# Designing a nanobody against a FecR/PupR family sigma factor regulator

How can a nanobody fit a site where oily and aromatic side chains lie among charged and polar ones? The FecR/PupR family sigma factor regulator of Pseudomonas aeruginosa poses this problem across its helices and an adjoining loop. All structures and binding outcomes here come from computation, not measurement.

Target: MNSPQEQQQIRQQGAEWAIRLDGGDLDRSRREALDGWLAADPRHPAALALAQRTWKQLGSLAEPRTMVQTPASGGCSSR

Starting nanobody: EVQLVESGGGLVQPGGSLRLSCAASGRTIRNYAMAWYRQAPGKGRELVAGIADTGVAKYADSVKGRFTISRDNAKNTLYLQMNSLRPEDTAVYYCVAIDVSALLYSDSVSEDDIYWGQGTLVTVSS

Modelled complex:
């Protein structure tokens, strides 16, 4: 039930589904495939959730490009 | 506690290739999700590529098809193969590691569980 190979496969599938969901465009066919996968094993919802947290955390370390500070007068070019 | 040291940066012509390494010590990276970030002069730090502890990889759109992230858990090392390099790839490249076990029951890790290298400079110029 909880062999290392099974856990690895479930974790890999979860990580792959998390990437597809991050793309934002699940059509009906892919949504049905996700729902079927989530229903197929009680461990699958948790694997997806962990993968989503992992990708979110890895991506959260980005910094926006530093905006050019606008002087108080507002007369400087914005480039 | 994990220490990360990047290497492999340097000066390369446009169209060239480099392979970056991130050697980890202190703990095995087996349970860590890892990523490469980069920061160009005057710009913010951005994600280049990430790799789950399972080996599944994700890429920024700007590098898809040119860069490949990989890991070798036996050597405790993360890699970034960079092909078809462009001047806009010029940046300091940073390795980062996050303990996935800290996310089993939490939505985020504390800053103390996020490990950064010191960076390696890649310059792409004629």
């Amino acid at each position: 039930m909880n062999s290392p190979q099974e856990q690895q496969q479930i974790r890999q599938q979860g990580a792959e589904w998390a990437i597809r969901l991050d793309g934002g465009d699940l059509d009906r066919s892919r949504r049905e495939a996700l729902d079927g996968w989530l229903a197929a094993d009680p461990r699958h919802p948790a694997a997806l959730a962990l993968a989503q947290r992992t990708w979110k955390q890895l991506g959260s370390l980005a910094e926006p490009r530093t905006m050019v500070q606008t002087p108080a007068s507002g007369g400087c070019s914005s480039r | 506690e994990v220490q990360l040291v990047e290497s492999g940066g340097g000066l390369v012509q446009p169209g060239g290739s480099l392979r970056l390494s991130c050697a980890a010590s202190g703990r095995t990276i087996r349970n860590y999700a890892m990523a490469w970030y980069r920061q160009a002069p005057g710009k913010g730090r951005e994600l280049v590529a990430g790799i789950a502890d399972t080996g599944v990889a994700k890429y920024a759109d700007s590098v898809k098809g040119r860069f490949t992230i990989s890991r070798d858990n036996a050597k405790n090392t993360l890699y970034l193969q960079m092909n078809s390099l462009r001047p806009e790839d010029t940046a300091v490249y940073y390795c980062v590691a996050i303990d996935v076990s800290a996310l089993l029951y939490s939505d985020s890790v504390s800053e103390d569980d996020i490990y950064w290298g010191q960076g390696t400079l890649v310059t792409v110029s004629s």

Numbering is sequential along each chain, not by an antibody scheme. Residues belong to the nanobody unless marked as the target's. Each mutant is made from the running best and compared with it.

## Mutant 1

What follows from changing alanine 33 to leucine and leucine 103 to histidine?

Prediction: A large predicted loss, so the starting design stays. Ala33 in CDR1 rests against target Leu58, while Leu103 in CDR3 meets target Arg53, Thr54 and Gln57. The mutant cannot be placed reliably on the target, so contacts cannot explain the loss.

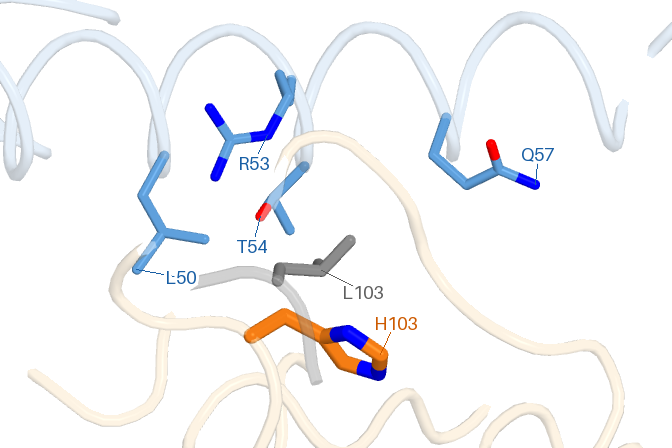
Leucine 103 to histidine near target Leu50, Arg53, Thr54 and Gln57, with the old side chain gray, the new orange and the target blue. In every panel, a dashed line is a polar contact in that particular model; a bond that most other predictions lack is treated as absent in the text.

## Mutant 2

What does changing alanine 52 to phenylalanine in CDR2 do?

Prediction: Predicted binding is stronger, making this the running best. Alanine reaches only target Trp55, whereas the ring also meets target Ala15, Ile19, Ala51 and Thr54. It probably fills a largely nonpolar hollow between helices, shielding it from water.

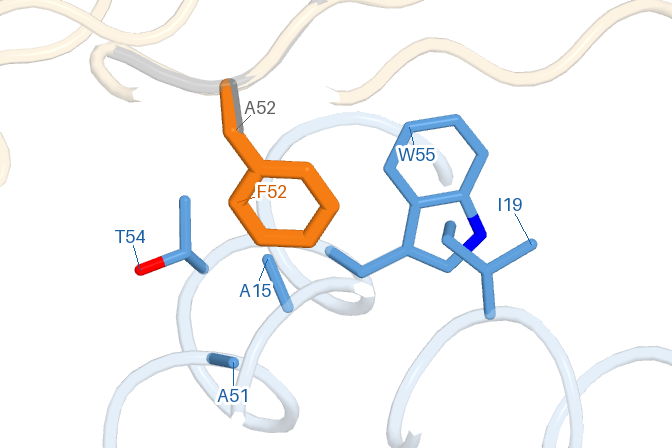
Alanine 52 to phenylalanine near target Ala15, Ile19 and Trp55, with the old binder overlaid on the new pose.

## Mutant 3

How do phenylalanine 52 to leucine and leucine 104 to glutamate fare together?

Prediction: Predicted binding is reduced, and neither is kept. Leu52 loses target Ile19, while Glu104 in CDR3 still touches target Leu50, putting a charge beside an oily side chain. Either change could be responsible.

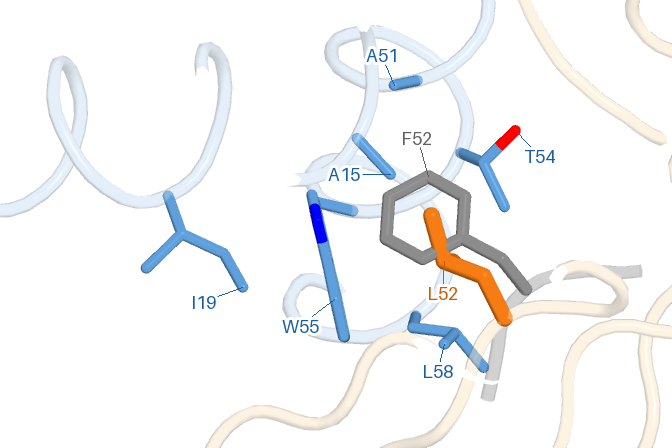
Phenylalanine 52 to leucine near target Ala15, Ile19 and Trp55.

## Mutant 4

What comes of threonine 54 to valine with serine 108 to threonine?

Prediction: The pair is predicted to boost binding and is carried forward. In CDR2, Val54 replaces a hydroxyl with a methyl, keeping target Arg11 and Gln12 and adding target Gln8. In CDR3, Thr108 settles against target Gln57, which serine only grazes. Both may benefit from covering the carbon stems of polar side chains.

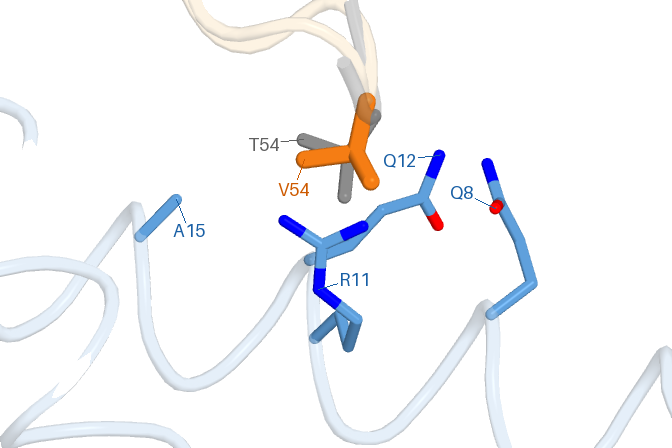
Threonine 54 to valine near target Gln8, Arg11 and Gln12.

## Mutant 5

What about methionine 34 to tyrosine with valine 54 to glutamine?

Prediction: Predicted binding is much weaker, so both are dropped. Met34 in CDR1 brushes target Leu58, but Tyr34 makes no lasting contact, and Gln54 loses target Gln8. Despite gains elsewhere, Phe52 leaves target Ile19, and Tyr37 loses hydrogen bonds to the backbone of target Gly59 and Leu61. Position 34 usually faces a nanobody's core, so tyrosine may distort the binding face.

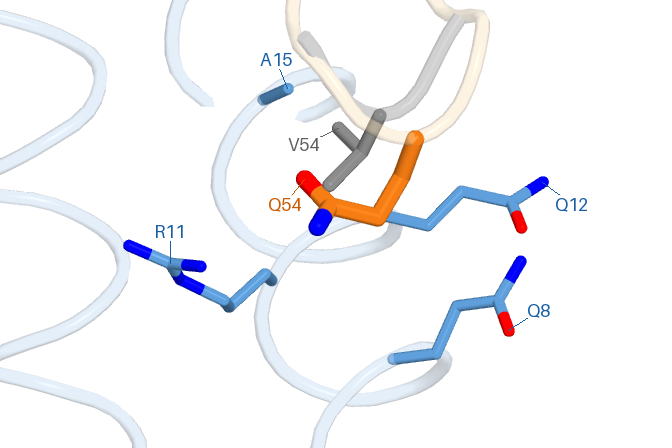
Valine 54 to glutamine near target Gln8, Arg11 and Gln12.

## Mutant 6

What does phenylalanine 52 to leucine do alone?

Prediction: The change is computed to be unfavorable, and Phe52 stays. Leucine holds target Thr54 and Trp55 but gives up target Ala15, Ile19 and Ala51. Being hydrophobic is apparently not enough without the ring's reach.

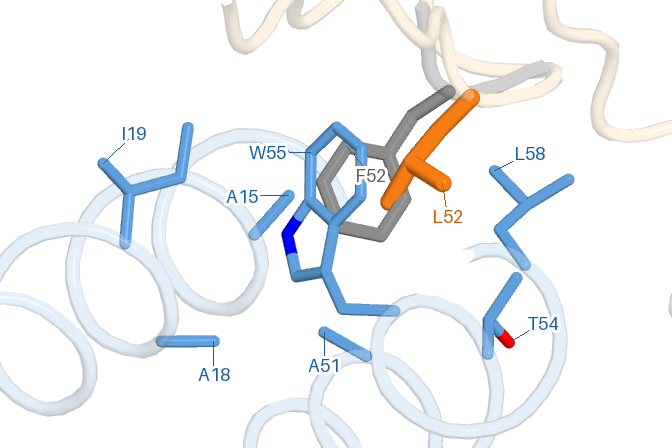
Phenylalanine 52 to leucine near target Ala15, Ile19, Ala51 and Trp55.

## Mutant 7

How does threonine 28 to serine in CDR1 fare?

Prediction: Predicted binding is essentially unchanged, and the running best stands. Neither residue has a persistent target contact, so the missing methyl probably matters little.

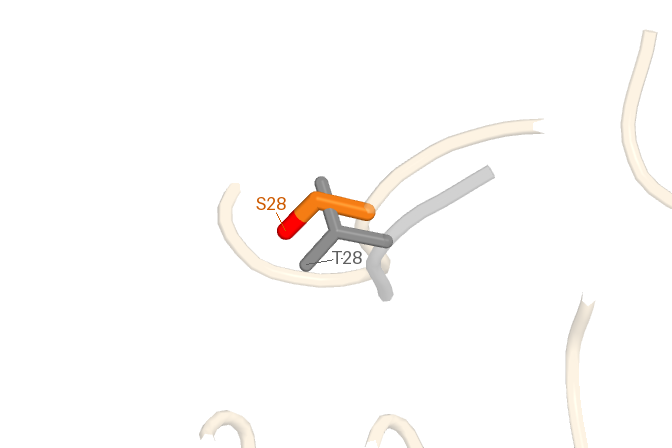
Threonine 28 to serine, with no target residue near enough to draw.

## Mutant 8

What follows from lysine 58 to valine with alanine 102 to isoleucine?

Prediction: A predicted gain, and both join the running best. Val58 in CDR2 gives up lysine's salt bridge to target Asp22 but still lies against target Ile19 and Trp55. Position 102 in CDR3 has no lasting contact either way. Framework Arg45 gains packing and a backbone hydrogen bond with target Glu63. The contacts do not reveal which change helps.

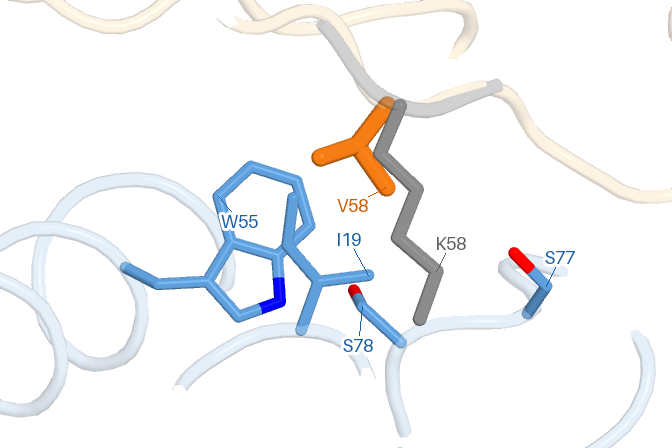
Lysine 58 to valine near target Ile19 and Trp55, with the old binder overlaid on the new pose.

## Mutant 9

What do alanine 33 to glutamate and leucine 103 to aspartate do?

Prediction: They are predicted to diminish binding sharply and are discarded. Glu33 makes more contact than alanine, hydrogen bonding to target Thr54 and meeting target Trp55 and Leu58. Asp103, however, loses leucine's hold on target Arg53, Thr54 and Gln57, and the nanobody shifts. Carboxylates are costly to remove from water, which may count against both changes.

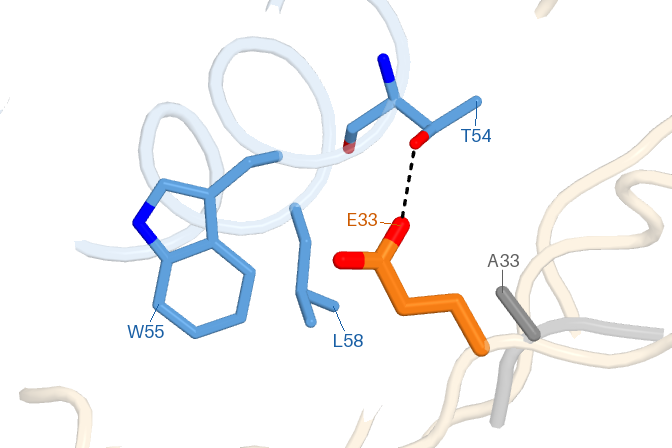
Alanine 33 to glutamate near target Thr54, Trp55 and Leu58.

## Mutant 10

What is the effect of leucine 103 to serine?

Prediction: Predicted binding is far weaker, so Leu103 stays. Serine keeps the backbone hydrogen bond to target Arg53 and adds hydrogen bonds to target Thr54 and Gln57, but packing against that glutamine is lost at positions 103 and 108. The new bonds, which compete with water, apparently cannot replace leucine's nonpolar bulk.

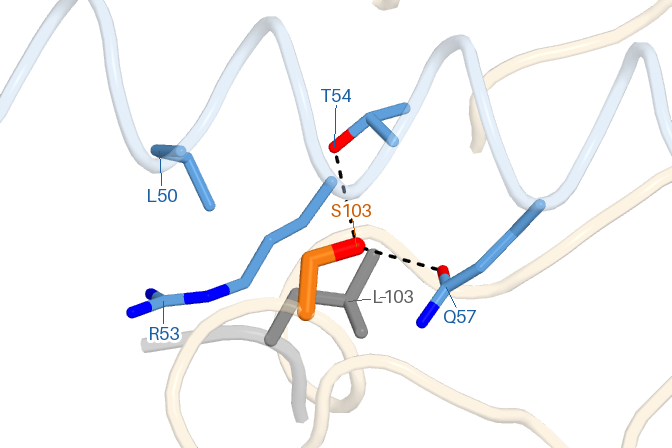
Leucine 103 to serine near target Arg53, Thr54 and Gln57.

## Mutant 11

How do valine 56 to isoleucine and threonine 108 to valine fare?

Prediction: Predicted binding is about the same, and neither is adopted. Ile56 in CDR2 still touches target Gln12, Ala15 and Glu16, and Val108 still meets target Gln57. The hydroxyl of Thr108 therefore seems dispensable.

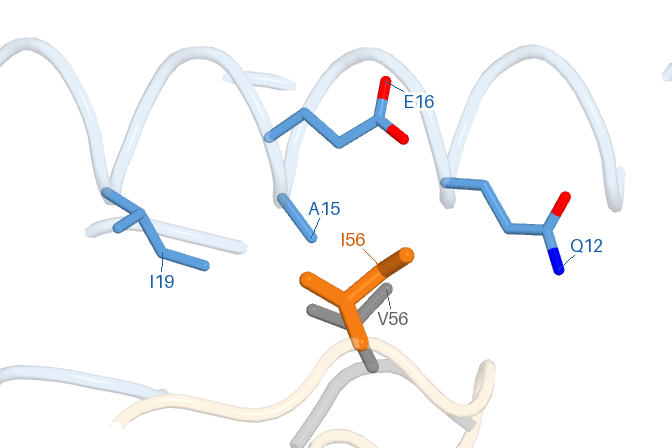
Valine 56 to isoleucine near target Gln12, Ala15 and Glu16.

## Mutant 12

What comes of phenylalanine 52 to leucine with valine 54 to threonine?

Prediction: The pair is computed to be strongly unfavorable and is dropped. Leu52 loses target Ile19 and Ala51, while Thr54 loses target Gln8 and a backbone hydrogen bond to target Gln12. The loss exceeds that for Leu52 alone, suggesting that Val54 contributes, although the running best has since changed.

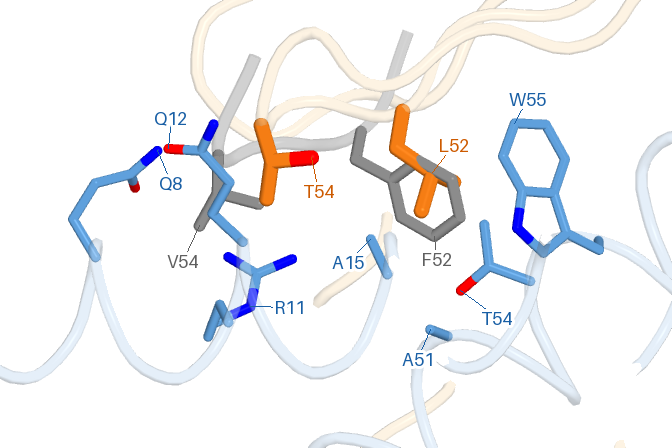
Phenylalanine 52 to leucine and valine 54 to threonine near target Gln8, Gln12, Ala51 and Trp55.

## Mutant 13

What about glycine 50 to aspartate with leucine 104 to histidine?

Prediction: A predicted loss, leaving the running best in place. In CDR2, Asp50 presses a charge against target Trp55 and Leu58, which glycine only skims. His104 retains little of leucine's contact with target Leu50. Either may spoil a nonpolar patch.

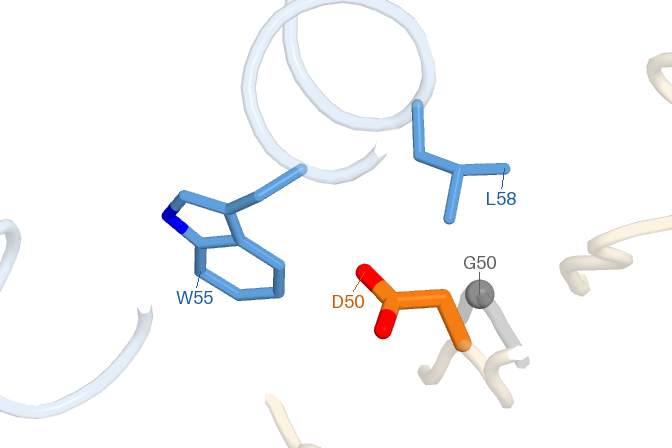
Glycine 50 to aspartate near target Trp55 and Leu58.

## Mutant 14

What does leucine 104 to valine do?

Prediction: Predicted binding is effectively unchanged, and Leu104 remains. Valine also reaches target Leu50, so a smaller nonpolar side chain seems sufficient.

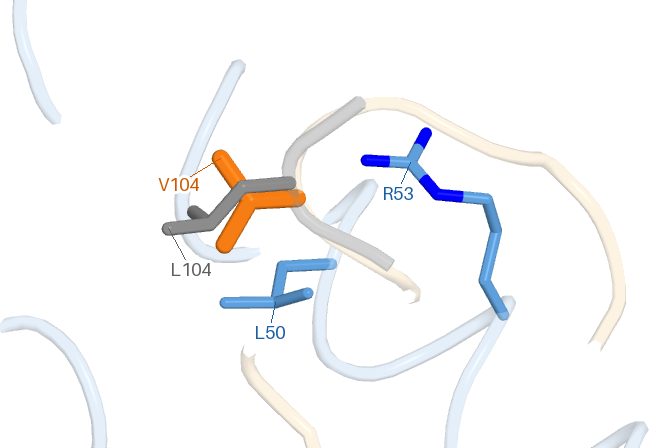
Leucine 104 to valine near target Leu50 and Arg53.

## Mutant 15

What follows from valine 100 to methionine with leucine 103 to histidine?

Prediction: Predicted binding is greatly reduced, and neither is kept. Met100 in CDR3 retains target Leu50 and adds target Thr54. His103 keeps the backbone hydrogen bond to target Arg53 but no longer covers target Thr54 and Gln57. Given the serine result, losing Leu103 is the likelier cause.

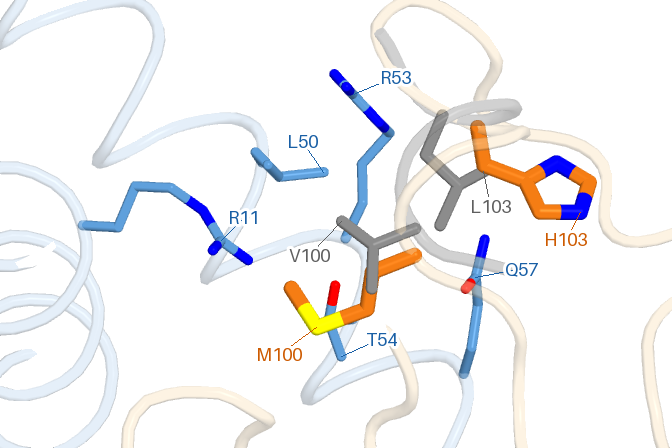
Valine 100 to methionine and leucine 103 to histidine near target Leu50, Arg53, Thr54 and Gln57.

## Mutant 16

How do alanine 57 to threonine and valine 58 to lysine fare?

Prediction: There is no clear predicted gain or loss, so the running best stands. Position 57 in CDR2 only grazes target Ile19 either way. Lys58 keeps target Ile19 and Trp55 and restores the salt bridge to target Asp22, while Arg45 loses target Glu63. These effects may offset each other, and valine does not appear essential.

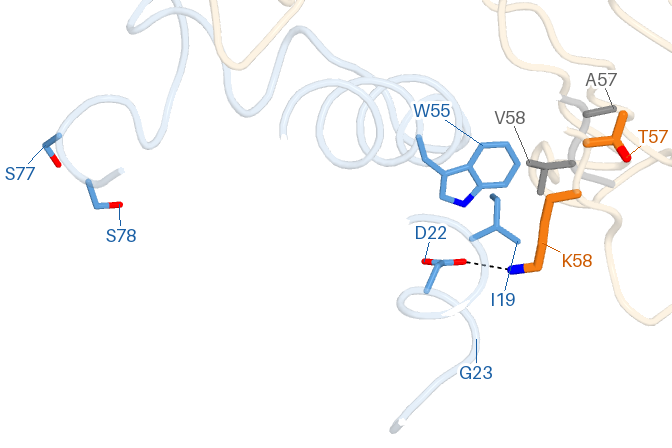
Alanine 57 to threonine and valine 58 to lysine near target Ile19, Asp22 and Trp55.

## Mutant 17

What do phenylalanine 52 to arginine and serine 106 to tryptophan do?

Prediction: Predicted binding is much weaker, and both are discarded. No dependable bound structure emerges, so any reason is conjecture. Arginine would bring charge into the ring's hollow, and tryptophan would add bulk where Ser106 in CDR3 brushes target Arg53.

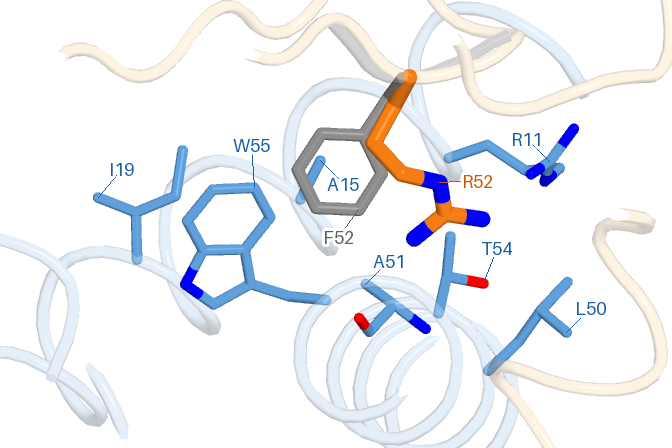
Phenylalanine 52 to arginine near target Ala15, Ile19 and Trp55, with the mutant overlaid on the earlier pose.

## What this target wants

The overall best is mutant 8, with far stronger predicted binding than the start. It carries alanine 52 to phenylalanine, threonine 54 to valine, lysine 58 to valine, alanine 102 to isoleucine and serine 108 to threonine.

Final nanobody: EVQLVESGGGLVQPGGSLRLSCAASGRTIRNYAMAWYRQAPGKGRELVAGIFDVGVAVYADSVKGRFTISRDNAKNTLYLQMNSLRPEDTAVYYCVAIDVSILLYSDTVSEDDIYWGQGTLVTVSS

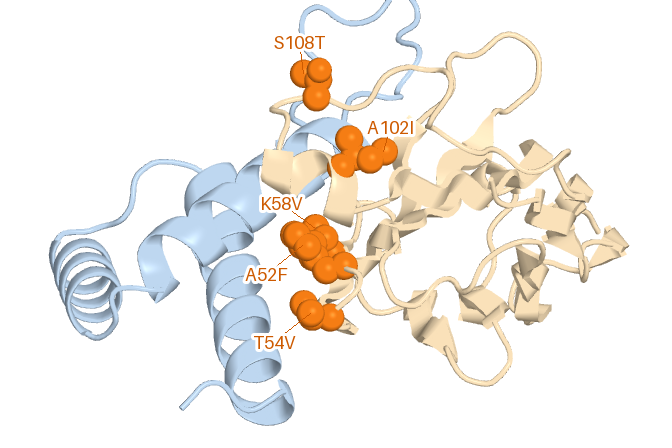
The final complex, with the target pale blue, the nanobody pale orange and side chains that differ from the start as orange spheres.

The predictions most clearly favor an aromatic ring at position 52, spanning target Ala15, Ile19 and Trp55, and leucine at 103, covering target Thr54 and Gln57. Paired changes also support valine at 54 and possibly a branched side chain at 108. There is latitude for valine or isoleucine at 56, valine or lysine at 58, and leucine or valine at 104.

Untested positions complete the modelled interface. Asp53 forms a salt bridge with target Arg11, Tyr37 and Arg45 hydrogen bond to the target loop's backbone, and nonpolar Val96, Ile114 and Trp116 surround target Leu61.

The predictions disfavor shrinking Phe52 or making position 103 polar, even for extra hydrogen bonds. Less certainly, because the changes come in pairs, they discourage bulk at 33 or 34 and charge at 33, 50, 52 or 104, beside the target's oily surface.